Scientist: What surface does this nanobody cover on the BRCT domain of Petrotoga mobilis DNA ligase?

Colleague: A patch of helix, strand and adjoining loops in the domain's C-terminal half. Every structure and outcome here is computed, and none is measured in an assay.

Scientist: The target sequence is KLEGPLKGLVICQTGALSKMTRQEFAEYVESKGGTFSENVTKKTNILVVGENPGSKLDKAQSYGITIMSEEEFFDKYGES

The starting binder, numbered sequentially rather than by an antibody scheme, is QVQLQESGGGLVQPGGSLRLSCAASGSSSSSNIMGWYRQVPGKERELVATIIGKHITYFADSARGRFTISRGNAKNTVYLQMNNLKPEDTAVYYCWSQISGYPGLGTWGQGTQVTVSS

The two are predicted to dock like this:
Amino acid sequence: KLEGPLKGLVICQTGALSKMTRQEFAEYVESKGGTFSENVTKKTNILVVGENPGSKLDKAQSYGITIMSEEEFFDKYGES
Amino acid sequence: QVQLQESGGGLVQPGGSLRLSCAASGSSSSSNIMGWYRQVPGKERELVATIIGKHITYFADSARGRFTISRGNAKNTVYLQMNNLKPEDTAVYYCWSQISGYPGLGTWGQGTQVTVSS
């Protein structure tokens, strides 16, 4: 049973993060109890936005999905 | 509880410029995510530009290269600078902001009319 601050959350990414690669971010999300999703769907809880984001941003807004910058996300859910 | 007020719209000739402003107010007026949509009558609202935090920006293809988006000093005001305007840019422009502390919610302004006509 996975535990952590992201338990129950489905997380997607757009743009490049400064702290880690997409693969590293997917592993981070899973290690903290969350589920990493390659695409934005209506089940997505958070879209994390890095540099040069793409069309997932528009889709997330249309579905009412929470959008966070990389900094905001790690401030809220990160450990360090 | 966040309220958005747009300003700066008007009538301008093709090739001209306008700067739209959006001021956020309310009991929790600080917002990390703000942006602009536009709507032509009979069509759906379309994204124009978004600013996230201080510097992360996104532009629709129709706006890229001609429009810029920025924040004021207090981060509760967002500007859309529109240059080289074309008749196709005629629309009602709406400010949008994600409400801090309420995941999945956003708020819209009342809209400001931009008309590009010779």

Tell me whether I99E, in the binder's CDR3, affects binding.

Colleague: The starting design has no dependable pose, so I99 has no contacts to describe. Predicted binding improves, and the substitution is kept. E99 makes no lasting contact with the target, so the contacts don't explain the gain.

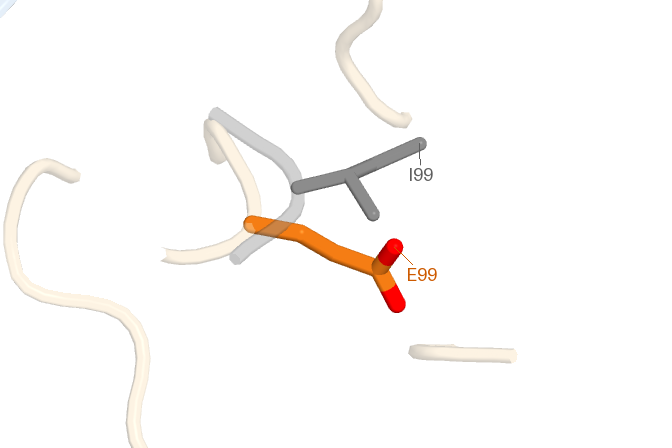
I99E, with no target residue near enough to draw; close-ups show the old side chain gray, the new one orange and target residues blue. These views use one predicted model apiece and draw its polar contacts as dashes; a bond that most other predictions lack is treated as absent in the text.

Scientist: In CDR2, I52 rests against the target's V49, L57 and S69. Suppose I52V were introduced. What would happen?

Colleague: Probably little change, so I52 stays. Valine keeps V49 and S69 but loses L57. A slightly smaller hydrophobic side chain apparently suffices.

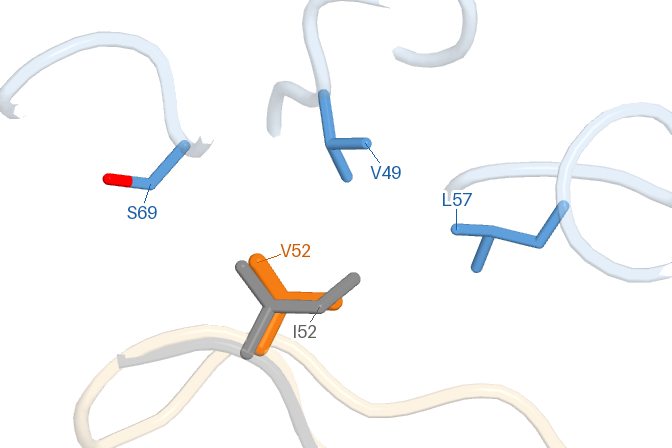
I52V with target residues V49, L57 and S69.

Scientist: Y58, also in CDR2, lies against the target's P53, G54, S55 and L57. Does Y58F improve recognition?

Colleague: No, predicted recognition worsens, and no reliable pose remains. Only the hydroxyl is removed, so it seems to matter, although the contacts show no hydrogen bond to explain why.

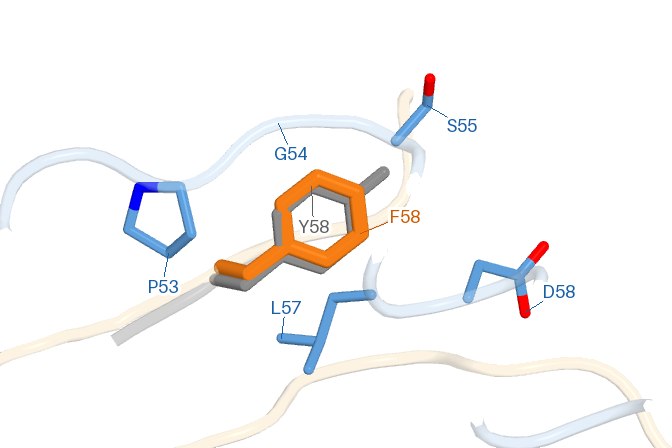
Y58F with target residues P53, G54, S55, L57 and D58.

Scientist: True or false: with Y58I at that same contact, the binder no longer binds as well as the best design so far.

Colleague: True, it is predicted to bind less well, again without a dependable pose. Both replacements are hydrophobic, which suggests that this stretch suits tyrosine's combination of flat ring and polar tip.

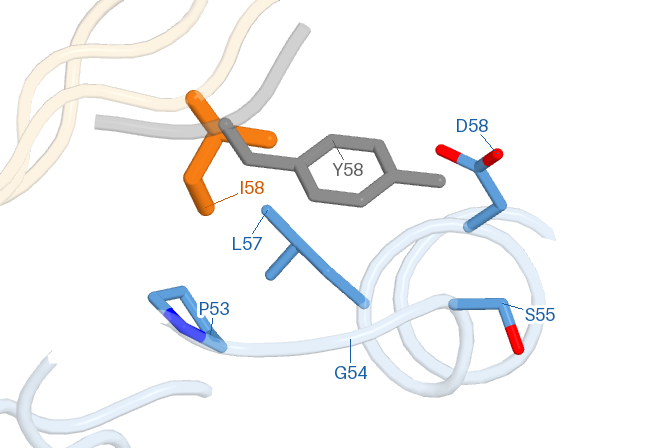
Y58I with target residues P53, G54, S55, L57 and D58.

Scientist: Back to I52, against the target's V49, L57 and S69. Does I52T give the target a stronger partner?

Colleague: No, a far weaker one in the predictions, with no settled pose. Threonine is shaped like the tolerated valine but has a hydroxyl in place of a methyl. Burying that polar group against hydrophobic residues is probably costly.

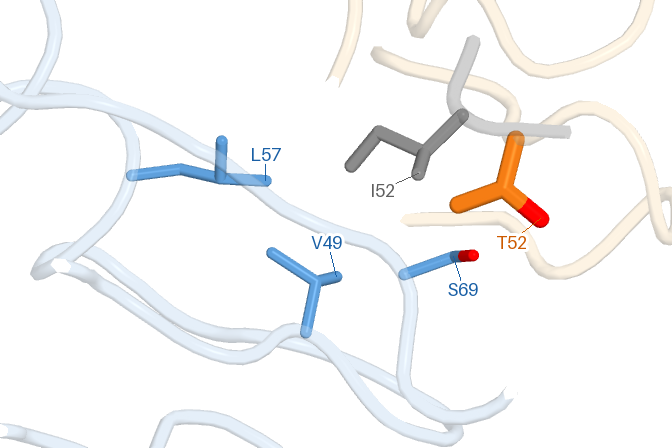
I52T with target residues V49, L57 and S69.

Scientist: S28, in CDR1, has no stable contact with the target. How does the S28I mutant fare?

Colleague: Far better in the predictions, and it is carried forward with I99E. I28 makes no stable contact either, but the interface shifts. The binder's L47 meets the target's Q61, and its G101 forms a backbone hydrogen bond with the target's I67. Meanwhile, the binder's N32 loses its hold on the target's S69 and E72. The effect looks indirect, perhaps through the shape of CDR1.

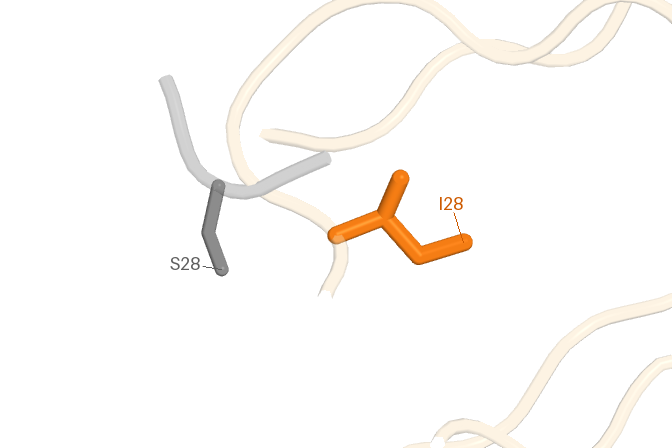
S28I, with the old binder laid onto the new pose and no target residue near enough to draw.

Scientist: T50, in CDR2, contacts the target's L57 and Q61, and hydrogen-bonds to the latter. Tell me whether T50Y affects binding.

Colleague: It doesn't appear to in the predictions, so T50 stays. Tyrosine lies against the target's P53 and L57 and bonds to its G54 backbone. The binder's Y37 switches its hydrogen bond from the target's Q61 to D58, W96 gains the target's L57, and the L105 backbone bonds to Q61. However, the binder's L47 loses Q61, and I52 loses L57. The gains and losses seem to cancel.

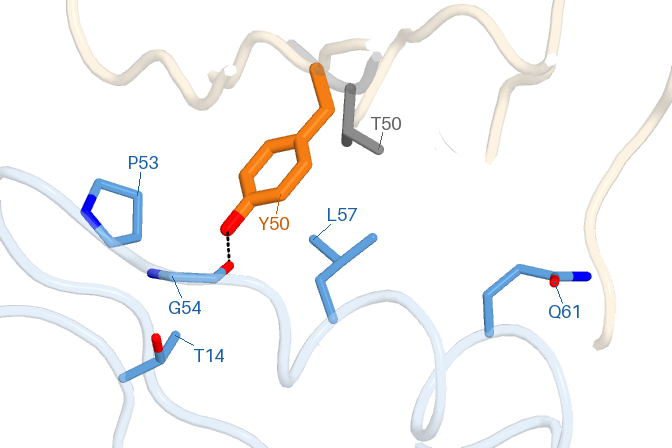
T50Y with target residues T14, P53, G54, L57 and Q61.

Scientist: G101, in CDR3, has that backbone bond to the target's I67. What would G101Y do?

Colleague: It would probably weaken binding greatly. No reliable pose remains. Glycine allows close approach and unusual backbone angles, and a bulky ring may prevent the two backbones from pairing.

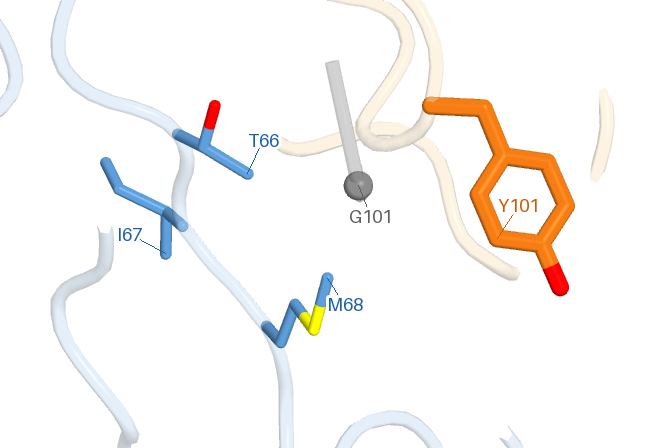
G101Y laid onto the earlier design's pose, with target residues T66, I67 and M68.

Scientist: Further along CDR3, G104 bonds backbone to backbone with the target's G64. Does G104Y improve recognition?

Colleague: No, predicted recognition is far worse. Tyrosine only grazes the target's T66, and the bond to G64 is gone. The binder's I52 gains the target's S69, but L47 loses Q61 and G101 loses its bond to I67. Both of those backbone bonds disappear, suggesting the loop no longer seats properly.

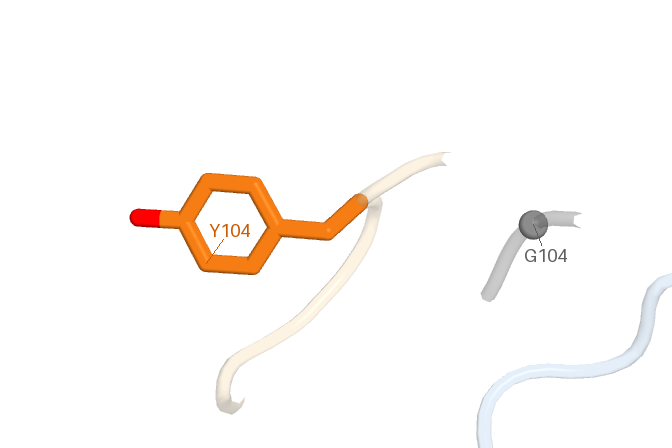
G104Y, with the old binder laid onto the new pose and no target residue near enough to draw.

Scientist: Y102, between those glycines, just brushes the target's T66. True or false: with Y102G, the binder no longer binds as well.

Colleague: True, it is predicted to bind far less well. G102 gains a backbone hydrogen bond to T66, but the binder's G104 and L105 both lose the target's G64, and Y37 loses its bond to the target's Q61. The ring may support the loop's shape, which glycine would loosen.

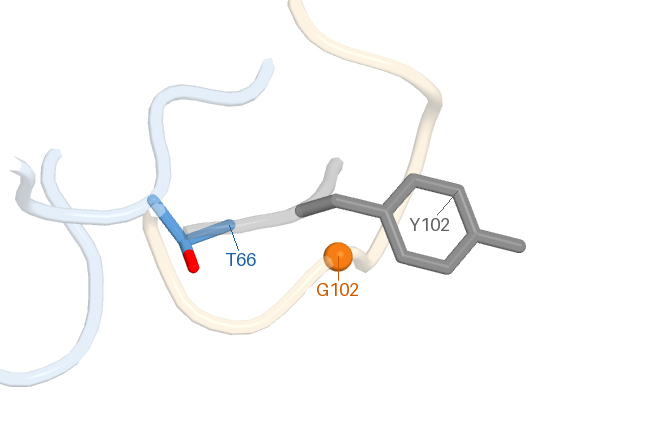
Y102G with target residue T66.

Scientist: I56, in CDR2, sits against the target's P53. Does I56Q make a stronger partner?

Colleague: No, the predicted partner is much weaker. Glutamine bonds to the target's V49 backbone instead of covering P53. The binder's L47 loses the target's Q61, T50 loses its hydrogen bond there, and Y58 loses the target's S55. One new polar bond apparently cannot replace the hydrophobic fit against proline.

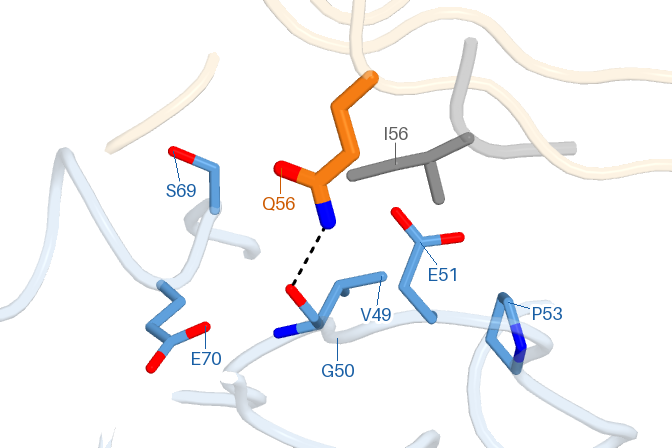
I56Q with target residues V49, G50, E51, P53, S69 and E70.

Scientist: P103, in CDR3, lightly touches the target's G64, I65 and T66. How does P103V compare with the best design so far?

Colleague: It fares far worse in the predictions. Valine only skims T66. The binder's I52 gains the target's S69, but G101 loses its bond to I67 and L105 leaves G64. Proline's restricted backbone probably holds the neighboring residues in position.

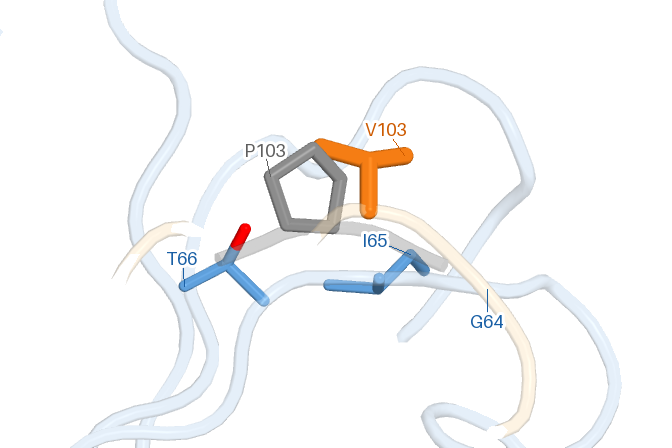
P103V with target residues G64, I65 and T66.

Scientist: Q98, in CDR3, makes only glancing contact with the target's I65 and I67. Tell me whether Q98K affects binding.

Colleague: It seems to: predicted binding improves, and Q98K joins I99E and S28I. Lysine hydrogen-bonds to the I65 backbone and lies against I67. Its long carbon chain likely suits the isoleucine, while its amino group can reach a backbone carbonyl.

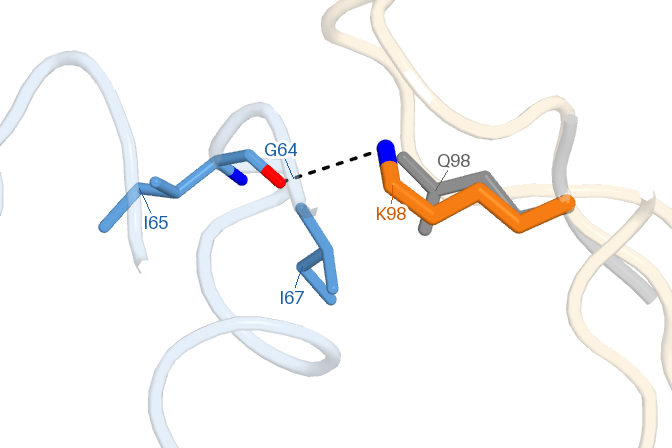
Q98K with target residues G64, I65 and I67.

Scientist: The binder's G104 still has its backbone bond to the target's G64. Suppose G104Y were introduced now, alongside K98.

Colleague: Binding would probably weaken greatly, and this time there is no dependable pose. K98 evidently doesn't make up for a ring where the loop seems to need glycine.

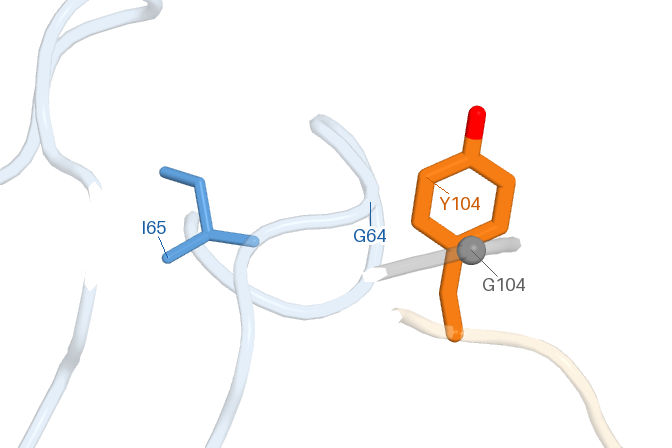
G104Y with target residues G64 and I65.

Scientist: The binder's P103 still skims the target's G64, I65 and T66. Does P103L improve recognition?

Colleague: No, predicted recognition is much worse, with no reliable pose. Like valine, leucine is hydrophobic but lacks proline's ring, which again points to backbone shape.

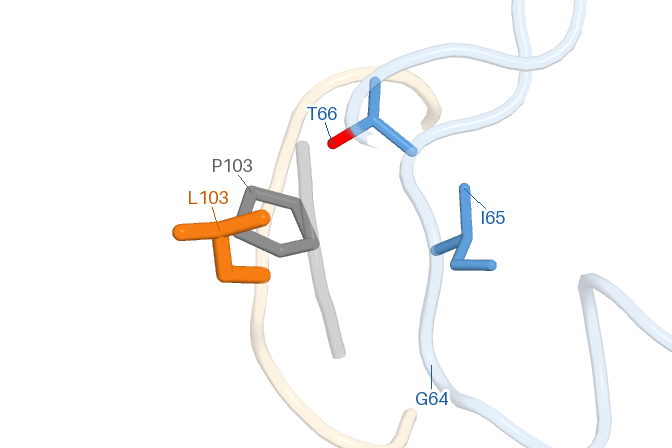
P103L with target residues G64, I65 and T66.

Scientist: The binder's Y102 still brushes the target's T66. True or false: with Y102F, it no longer binds as well.

Colleague: False; it is predicted to bind about as well, and Y102 stays. Phenylalanine keeps the light touch on T66, though the binder's K98 loses its bond to the target's I65. Taken with Y102G, this suggests that the ring matters here and the hydroxyl is dispensable.

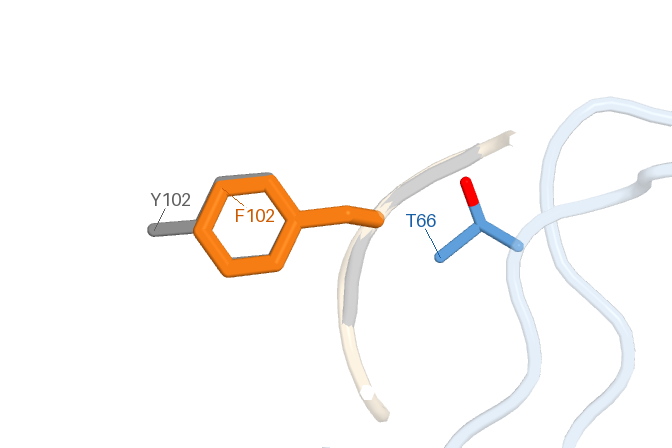
Y102F with target residue T66.

Scientist: Does G104Q, at the binder's backbone bond to the target's G64, give a stronger partner?

Colleague: No, a far weaker one in the predictions, without a settled pose. A flexible polar side chain does no better than tyrosine, so the position probably needs glycine's small size or backbone freedom.

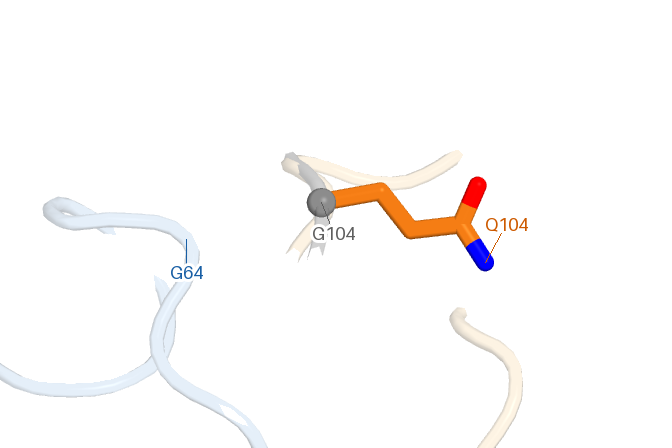
G104Q with target residue G64.

Scientist: Which design comes out best overall?

Colleague: The one carrying S28I, Q98K and I99E. It is predicted to bind far better than the start, and its modelled interface is well defined. Its sequence is QVQLQESGGGLVQPGGSLRLSCAASGSISSSNIMGWYRQVPGKERELVATIIGKHITYFADSARGRFTISRGNAKNTVYLQMNNLKPEDTAVYYCWSKESGYPGLGTWGQGTQVTVSS

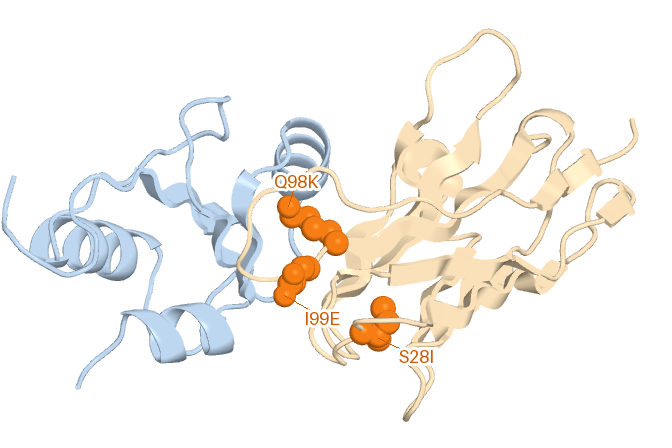
The final complex, with the target pale blue, the binder pale orange and the side chains changed from the start as orange spheres.

Scientist: So what does this target want from a binder?

Colleague: The predictions favor hydrophobic cover over the target's V49, P53 and L57. In the binder, that means isoleucine or valine at 52, isoleucine at 56 and tyrosine at 58. The target's Q61 is held by hydrogen bonds from the binder's Y37 and T50, with L47 and W96 against it, though tyrosine also serves at 50.

Along the target's G64 to I67, they favor backbone pairing by CDR3, with glycines at 101 and 104, an aromatic ring at 102 and proline at 103. The binder's K98 reaches the target's I65 and I67, S100 bonds to its I67 backbone and E72, I33 meets I67, and L105 covers G64. Binder residues I28 and E99 are favored despite making no steady contact.

The predictions disfavor polar replacements at 52 and 56, phenylalanine or isoleucine at 58, bulk in place of either CDR3 glycine, and loss of the ring at 102 or the proline at 103.